# Fitting an antibody to a phage helix-turn-helix domain

The target, a helix-turn-helix DNA binding domain protein from unclassified Caudoviricetes, poses a problem of mixed chemistry. Its helices display tyrosines and leucines beside several arginines, with aspartates close by at the C-terminal end. An antibody that covers this site meets hydrophobic surface and both kinds of charge within a small area.

Target sequence: MGLVPLPSDDEVVKAWREHGKNNSATARALGVNESTIRKVIVRATGRTPRPYKRLPLAGAQLYGAYLKEGGDCHSVGRLARRYGVKPQSVRAALRRYLDRVDPVN

Starting antibody Fv: VH: EVQLVESGGGLVQPGGSLRLSCAASGFTFSLYTMNWVRQAPGKGLEWVGQISISGQGGTTHYAESVKGRFTISRDDSKNSLYLQMNSLKTEDTAVYYCARSPPFFGSLDYWGQGTTVTVSS VL: DIVMTQTPLSLSVTPGQPASISCKSSQSLDEDDVDGVLNWVLQKPGQSPQRLIYEVSKLSSGVPDRFSGSGSGTDFTLKISRVEAEDVGVYYCMQYLNGPTFGQGTKLEIK

The two are predicted to dock like this:
Amino acid sequence: MGLVPLPSDDEVVKAWREHGKNNSATARALGVNESTIRKVIVRATGRTPRPYKRLPLAGAQLYGAYLKEGGDCHSVGRLARRYGVKPQSVRAALRRYLDRVDPVN
Amino acid sequence: EVQLVESGGGLVQPGGSLRLSCAASGFTFSLYTMNWVRQAPGKGLEWVGQISISGQGGTTHYAESVKGRFTISRDDSKNSLYLQMNSLKTEDTAVYYCARSPPFFGSLDYWGQGTTVTVSS
Amino acid sequence: DIVMTQTPLSLSVTPGQPASISCKSSQSLDEDDVDGVLNWVLQKPGQSPQRLIYEVSKLSSGVPDRFSGSGSGTDFTLKISRVEAEDVGVYYCMQYLNGPTFGQGTKLEIK
Repeated sequence: MGLVPLPSDDEVVKAWREHGKNNSATARALGVNESTIRKVIVRATGRTPRPYKRLPLAGAQLYGAYLKEGGDCHSVGRLARRYGVKPQSVRAALRRYLDRVDPVN
Repeated sequence: EVQLVESGGGLVQPGGSLRLSCAASGFTFSLYTMNWVRQAPGKGLEWVGQISISGQGGTTHYAESVKGRFTISRDDSKNSLYLQMNSLKTEDTAVYYCARSPPFFGSLDYWGQGTTVTVSS
Repeated sequence: DIVMTQTPLSLSVTPGQPASISCKSSQSLDEDDVDGVLNWVLQKPGQSPQRLIYEVSKLSSGVPDRFSGSGSGTDFTLKISRVEAEDVGVYYCMQYLNGPTFGQGTKLEIK
């Protein structure tokens, strides 16, 4: 039985991704409460929608963002703050990318 | 294996010039920031400067003690780092190391064997 | 420039005993959501420097786990749980928040 006044979990996740994984922006776009977005994101993905536990970028996209921020330790800090994750999470993801593109390192 | 091999050291008089080279192998050179670090006889380590990757415009930064006299360059096609030293002073006497910095975890992770520069009358 | 101050400058240790080296920075290395910008470097006698620890506490490849690093803000510590003869050399802390700077070095010798 569908949710008459609410979008489906898939619709919420799609909108959430389209709005930079921002619960408030997603809630405004869909016309629902932010807490509803949070509950759906947890249910649909199995993880909290808060960005400090999971980076929304990886691979070349993350590396490109890192370079655009200046390509130094401050870039790591700025990306971590922007996405609400620990700096170590950003470094680990970038390390995995480096290991892939320079496997002999 | 990662290897960094410095060359070009020697004896030079104050006011003279010298060009050091560092040959890199065992990694994709163009992805790494490259550094020069020196060590005067019986003294500690002193960072000299660095050059960023070409994707960041190859920007250089220098320690205040060498700014205006030393120039770092790189040639990614030759996997080589260079240090042009001008207006040399006796206090520039040191072993000069090249060292690489990965782009986003730590700094100076691998070092070369060093090349000796002696500035003496 | 960020000044890095090490204590002690010289350390003589009986084999099998622990060693501890302190490194203090003249300003916080954690400000503005930057963290982990502290390395430890060892220069063994007659050898080039080698990185031991990066990001305050992470061991470089091949470094035995009797080495550990800790700290935050301005205060950092390197510990060796049981000193061995191969551990002799000069230990430097190094910050890389901006242009890298090193501590004065701590010479570790076997007593």

Every structure and binding effect described here is computed, not measured. Antibody residues carry the prefix H: for the heavy chain or L: for the light chain, and target residues have no prefix. Numbering runs sequentially along each chain. Each mutant is made from, and compared with, the best design so far, called the incumbent.

## The tip of CDR-H3

The first mutant is H:F105->I, which replaces a phenylalanine resting against R95 and L98. Its predicted binding outlook is negative. The mutant cannot be placed reliably on the target, so there are no new contacts to inspect. Isoleucine is still hydrophobic, but its branching next to the backbone may suit this loop poorly.

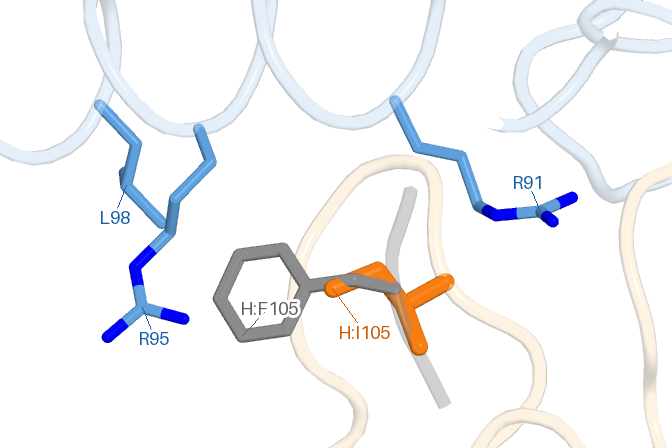
H:F105->I is overlaid on the earlier pose, with the old side chain gray, the new one orange and target residues R91, R95 and L98 blue. Only one of the repeated predictions is pictured each time, with dashes for its possible hydrogen bonds; some don't hold up in repeat predictions, and the text doesn't count them.

H:L31->M/H:F105->K puts lysine at the same position and changes a CDR-H1 leucine that grazes Y63, L98, V101 and D102. Summed up briefly, the prediction is much worse. Again no dependable complex emerges. A positive charge near R95 could be repelled, although the methionine's share cannot be separated out.

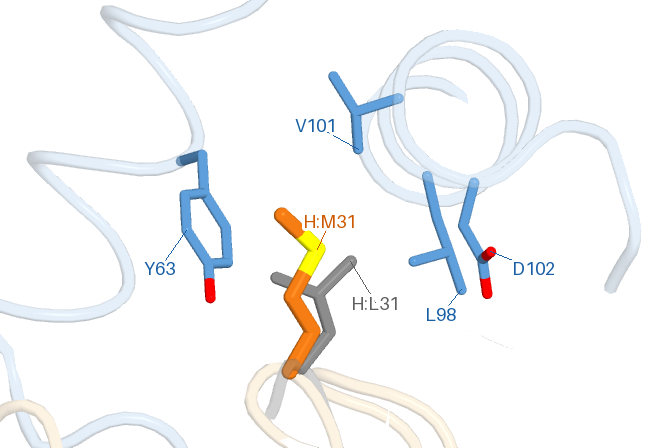
H:L31->M is overlaid on the earlier pose beside Y63, L98, V101 and D102.

In H:F104->K/L:D33->S, the outgoing phenylalanine lies among Y63, Y66, L94, R95 and L98, and the CDR-L1 aspartate forms a salt bridge with R81. Predicted recognition of the target is far poorer. The binding geometry is uncertain, but two penalties are plausible: a charge enters a largely hydrophobic pocket, and R81 loses its acidic partner.

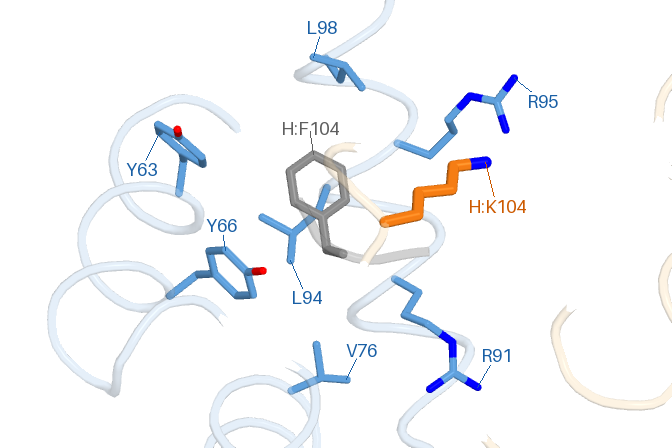
H:F104->K is overlaid on the earlier pose among Y63, Y66, L94, R95 and L98.

H:Y32->L/H:F104->Y adds a hydroxyl to that same ring and replaces a CDR-H1 tyrosine that touches L98 and hydrogen-bonds to D102. Recognition is expected to be poorer than in the incumbent. No trustworthy pose shows why. Leucine cannot supply the hydrogen bond, and the new hydroxyl may be costly to bury. The starting design remains the incumbent.

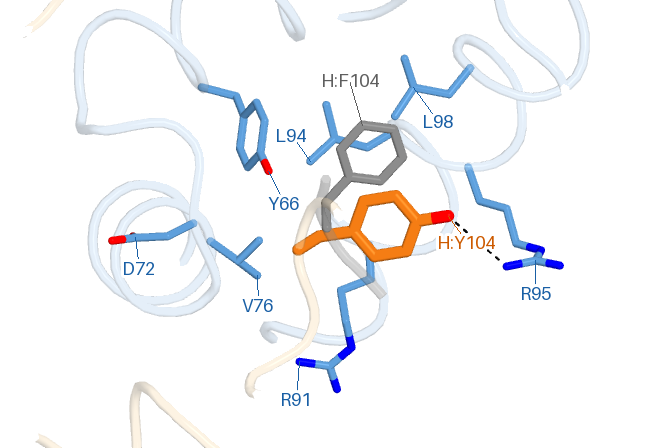
H:F104->Y is shown with Y66, D72, V76, L94 and L98.

## Facing the target's C-terminal end

H:T28->I/H:P102->Y alters two loops. The CDR-H1 threonine hydrogen-bonds to D102 through both side chain and backbone, while the CDR-H3 proline has no lasting contact with the target. Versus the incumbent, this mutant is predicted to bind better, and both mutations are carried forward.

H:I28 keeps the backbone bond and still lies against D102. H:Y102 reaches R95 and L98 and hydrogen-bonds to D99. Elsewhere, H:F104 leaves Y63, L:V37 leaves C73, and L:R51 comes near the like-charged R95. Tyrosine plausibly helps by offering a ring and a hydroxyl to a helix with both hydrophobic and acidic groups, though neither mutation is tested alone.

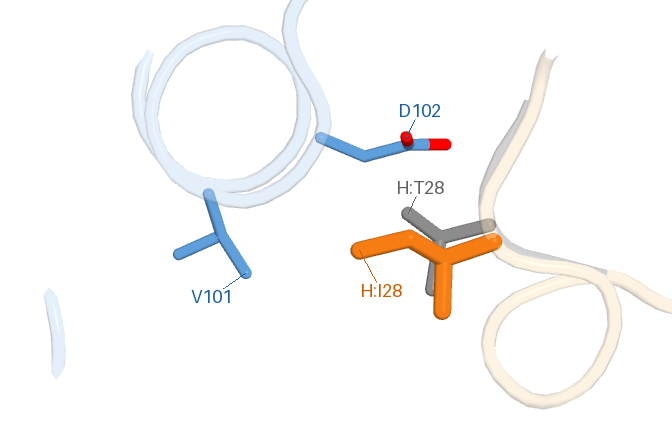
H:T28->I is shown beside V101 and D102, with the old binder overlaid on the new pose.

H:F27->H changes a neighbouring CDR-H1 residue that only brushes D102. The computed outlook for binding is positive, and this mutant becomes the incumbent. Histidine lightly touches both D102 and V104. H:V2 now meets V104 and H:Y102 gains a hydrogen bond to N105, while L:L97 loses its backbone bond to H74. Since the histidine's own contacts are slight, it may act indirectly by helping the target's tail settle against the heavy chain.

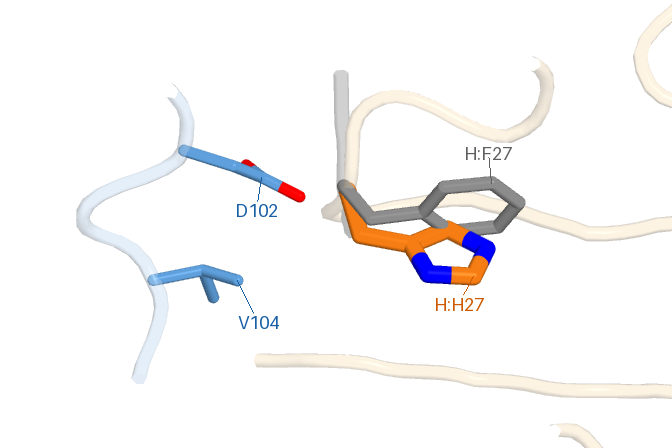
H:F27->H is shown with D102 and V104.

H:H27->F/L:D30->E restores the phenylalanine beside that tail and lengthens a CDR-L1 aspartate with no persistent target contact. In a word, the prediction is worse. The light touch on V104 disappears, as does the bond from H:Y102 to N105, and L:E30 finds no steady partner. This mirrors the preceding result, making the reversion the likelier cause. H:H27 stays.

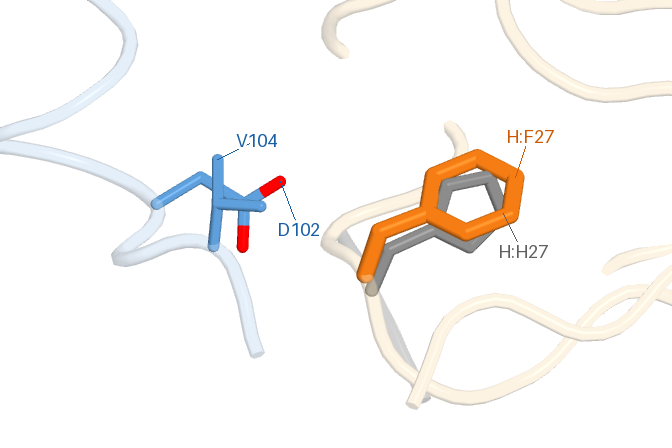
H:H27->F is shown with D102 and V104.

## Around the target's arginines and L67

Next comes H:F105->D/L:V34->Q. In the incumbent's pose, the phenylalanine only skims R91 and R95, and the CDR-L1 valine rests on P87. Modelled recognition of the target is far better, so both mutations join the incumbent.

H:D105 forms a salt bridge with R95, while L:Q34 makes glancing contact with C73, H74 and R91. H:Q56 also gains a hydrogen bond to the backbone of L67, H:P103 settles on Y66, and L:D33 packs against R81. Trading an underused ring for a negative charge beside arginine is a persuasive explanation, but the glutamine may contribute too.

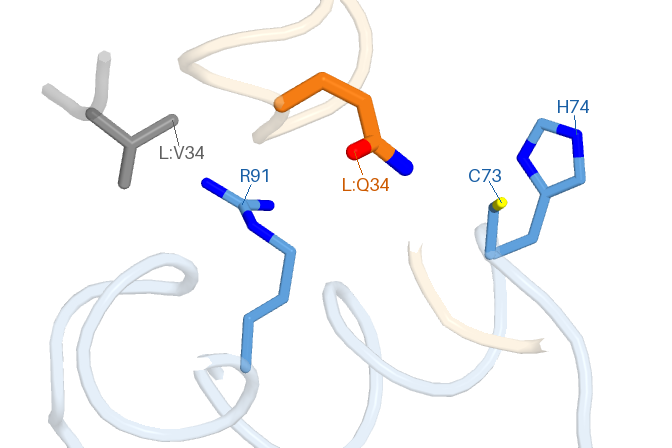
L:V34->Q is shown with C73, H74 and R91, with the old binder overlaid on the new pose.

H:Q56->T/H:F104->M shortens the CDR-H2 glutamine that bonds to L67 and touches G70 and G71. It also replaces the ring now surrounded by Y66, R91, L94, R95 and L98. Predicted recognition falls below that of the incumbent. Threonine still touches L67 and G70 but loses G71 and the hydrogen bond. Methionine retains all the ring's partners and adds V76. The cost may lie in threonine's shorter reach, methionine's flexibility, or both.

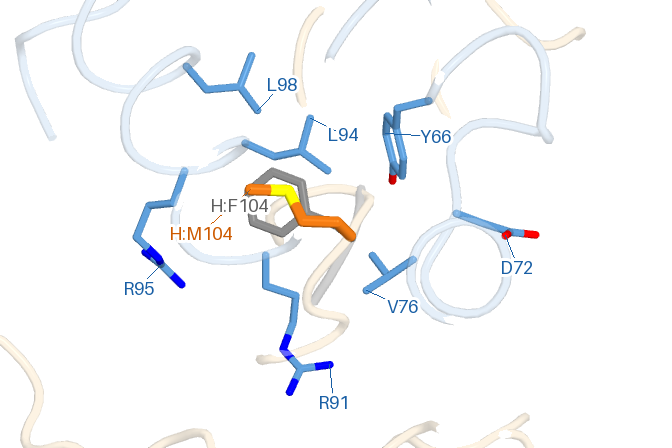
H:F104->M is shown among Y66, V76, R91, L94, R95 and L98, with the old binder overlaid on the new pose.

H:I53->M/H:D105->N changes a CDR-H2 isoleucine at the fringe of Y63 and L67 and neutralizes the aspartate paired with R95. Versus the incumbent, it is expected to bind worse. Methionine remains peripheral, and asparagine merely grazes C73. R95 loses its salt bridges to both H:105 and L:E55, though it gains a hydrogen bond with H:Y102. The bond from H:Q56 to L67 also goes. Asparagine is close to aspartate in shape, which suggests that the charge matters.

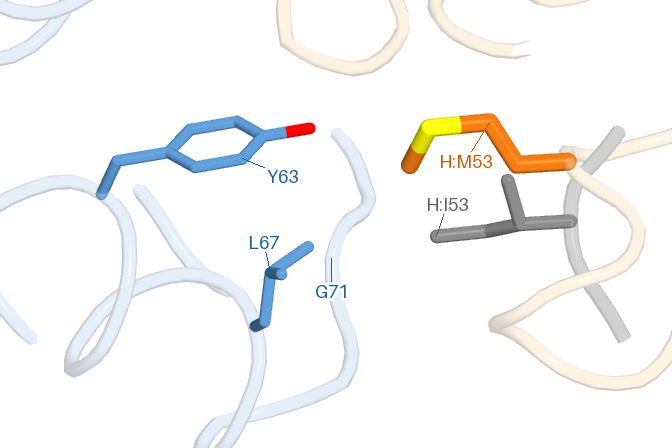
H:I53->M is shown with Y63, L67 and G71.

## The central pocket and its rim

H:G26->N/H:R100->P replaces a CDR-H1 glycine just within reach of V104 and an arginine at the base of CDR-H3 that hydrogen-bonds to N105. The predicted binding outlook is strongly negative. Asparagine adds no contact, and proline loses N105. The backbone bond between H:P103 and C73 vanishes too, along with packing of H:L31 on L98 and H:Q56 on G70. Such scattered losses suggest altered loop shapes, which either removing glycine or adding proline could cause.

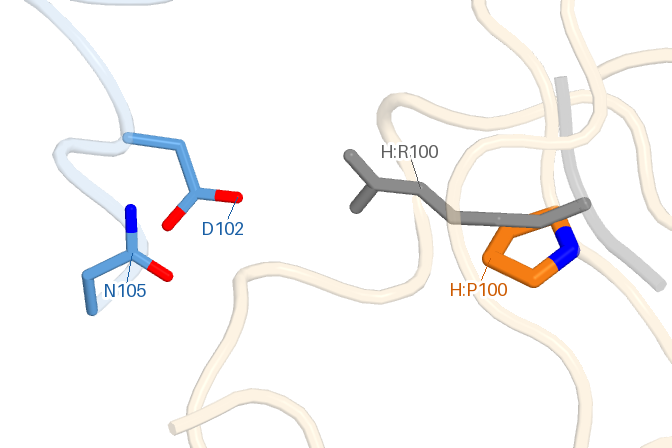
H:R100->P is shown with D102 and N105.

H:F104->R/L:D33->N exchanges the pocket phenylalanine for arginine and removes the charge that pairs with R81. Put briefly, the computed result is much worse. No reliable bound arrangement is found. As with the earlier lysine and serine pair, the likely burdens are a lost salt bridge and a positive charge in a hydrophobic pocket edged by arginines.

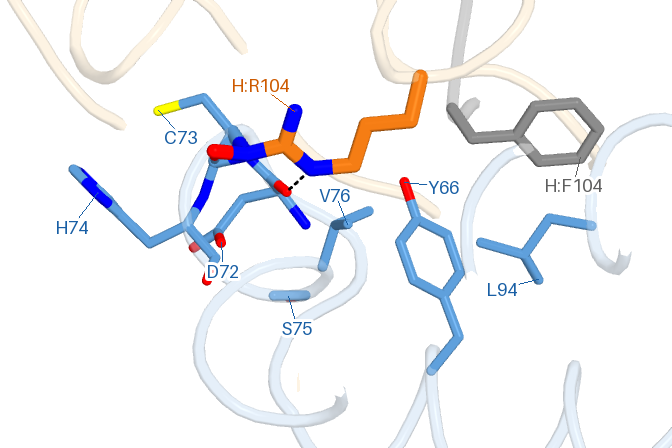
H:F104->R is shown with Y66, D72, C73, H74, V76 and L94.

H:I28->N/H:D105->E makes the residue lying on V101 and D102 polar and lengthens the acid facing R95. Recognition of the target is predicted to be poorer. Asparagine keeps D102 but loses V101. Glutamate preserves the salt bridge and touches R91, yet H:Y32 and H:R100 lose their bonds to N105, H:Q56 loses its bond to L67, and L:K58 approaches the like-charged R95. The longer acid may shift the interface, although the lost hydrophobic contact could also matter.

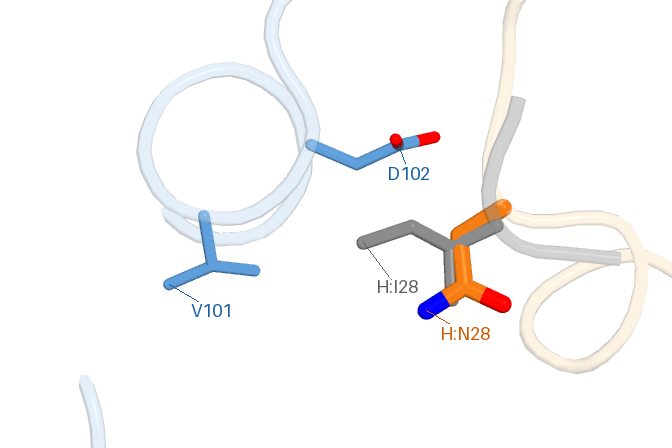
H:I28->N is shown with V101 and D102.

H:Q56->L/H:P103->T removes the amide bonded to L67 and a proline that rests on Y66 and makes backbone hydrogen bonds to Y66 and C73. Modelled recognition is weaker than in the incumbent. Leucine touches L67 and G71 without a hydrogen bond. Threonine bonds to Y66 through both side chain and backbone, but gives up the packing and the C73 bond. The extra hydrogen bond apparently does not repay these losses, and proline's rigidity may be missed as well.

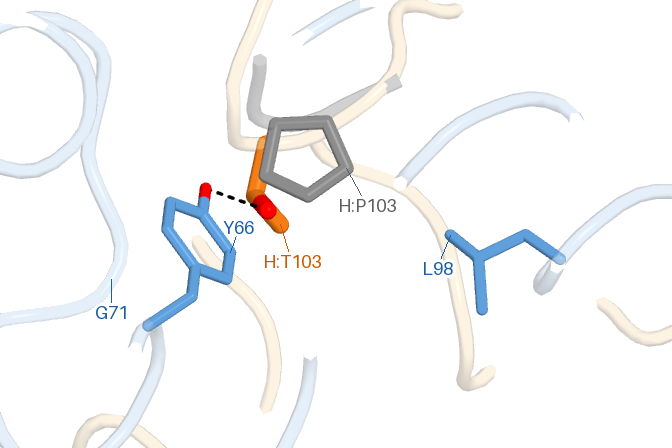
H:P103->T is shown with Y66, G71 and L98.

H:I28->V/H:Y102->G trims the isoleucine on V101 and D102 and removes the tyrosine side chain spanning R95, L98, D99 and N105. Versus the incumbent, it is predicted to bind far worse. Valine holds D102 but not V101, and glycine makes no stable contact. The bonds from H:Y32 and H:R100 to N105 also disappear. Losing the tyrosine is the larger chemical change and probably the larger cost, since glycine both vacates that surface and loosens the loop.

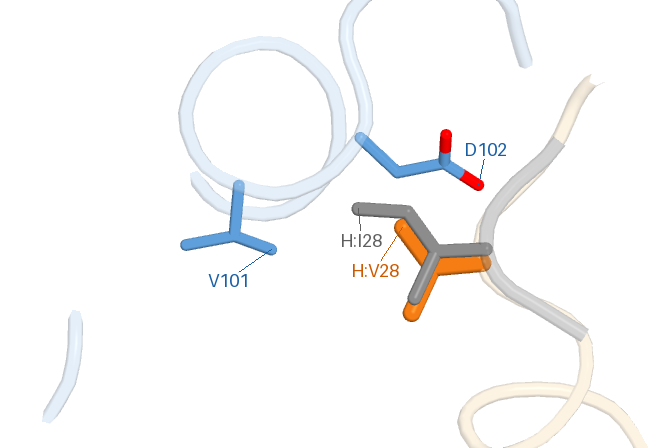
H:I28->V is shown beside V101 and D102, with the old binder overlaid on the new pose.

H:F104->G, on its own, removes the ring lying among Y66, R91, L94, R95 and L98. Its computed binding outlook is strongly negative. Glycine keeps only the backbone bond to Y66, and neighbouring H:P103 loses both of its hydrogen bonds. New packing by H:I53 and H:Y102 does not compensate. This single mutation is the clearest evidence that the side chain anchors CDR-H3 in the pocket.

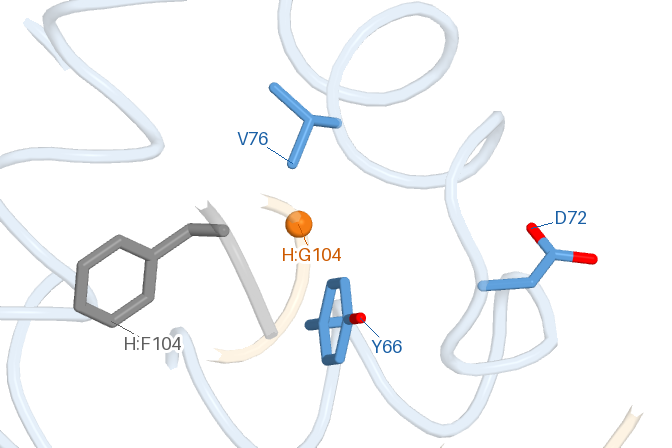
H:F104->G is shown with Y66, D72 and V76, with the old binder overlaid on the new pose.

H:L31->H puts a polar ring in place of the CDR-H1 leucine that now lies against L98. In a word, predicted binding is worse. Histidine still meets L98, but H:I28 loses V101, H:Y32 stops packing on D102, and H:Y102 loses its bond to N105. The ring seems to preserve the local contact at its neighbours' expense, and the leucine stays.

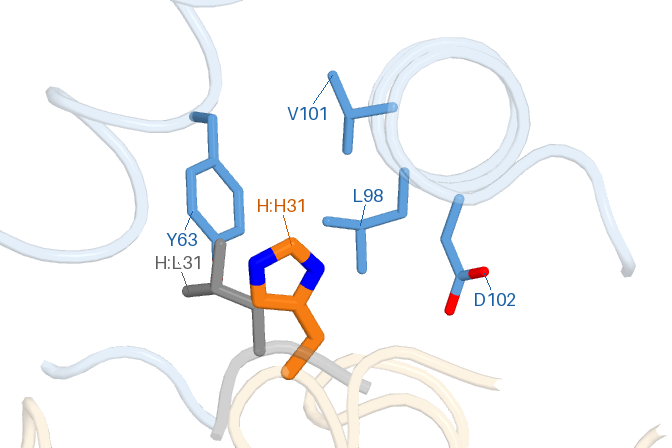
H:L31->H is shown with Y63, L98, V101 and D102.

## The interface as a whole

The best design overall carries H:F27->H/H:T28->I/H:P102->Y/H:F105->D/L:V34->Q. It is predicted to bind far better than the starting antibody, and its interface is modelled with confidence.

Final sequence: VH: EVQLVESGGGLVQPGGSLRLSCAASGHIFSLYTMNWVRQAPGKGLEWVGQISISGQGGTTHYAESVKGRFTISRDDSKNSLYLQMNSLKTEDTAVYYCARSYPFDGSLDYWGQGTTVTVSS VL: DIVMTQTPLSLSVTPGQPASISCKSSQSLDEDDQDGVLNWVLQKPGQSPQRLIYEVSKLSSGVPDRFSGSGSGTDFTLKISRVEAEDVGVYYCMQYLNGPTFGQGTKLEIK

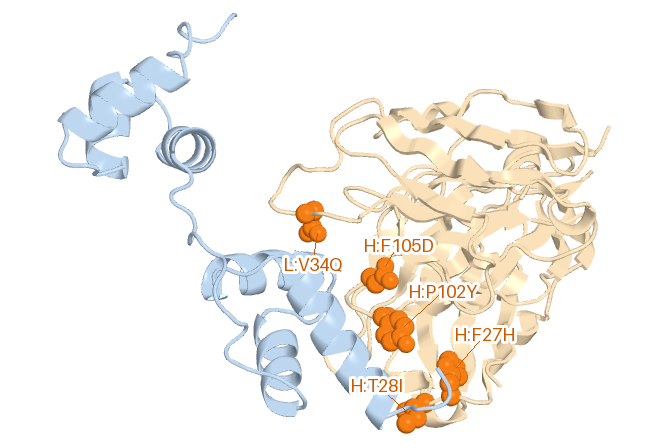
The final complex is shown with the target pale blue, the binder pale orange and the side chains that differ from the start as orange spheres.

The predictions favor an interface built around CDR-H3. Phenylalanine at H:104 fills the pocket by Y66, L94 and L98, with proline at H:103 lying against Y66. On either side, tyrosine at H:102 combines packing with hydrogen bonds to D99 and N105, and a short acid at H:105 pairs with R95. Support for these three flanking residues comes from paired mutations, so their individual contributions are less certain.

Around that core, the favored design offers acids to the target's arginines: L:D33 to R81, L:D35 to R91, and L:E55 to R91 and R95. At the C-terminal end, the predictions prefer histidine at H:27, isoleucine at H:28 and leucine at H:31, with H:Y32 and H:R100 hydrogen-bonding to N105. At H:56, they prefer a polar side chain long enough to reach the backbone of L67.

They disfavor emptying the pocket, as well as mutants that put positive charge at H:104 or H:105, neutralize the acids facing R81 and R95, or place proline at H:100. A replacement that keeps its own contact can still disturb hydrogen bonds elsewhere, especially those to N105 and L67, so judge each mutation across the whole interface.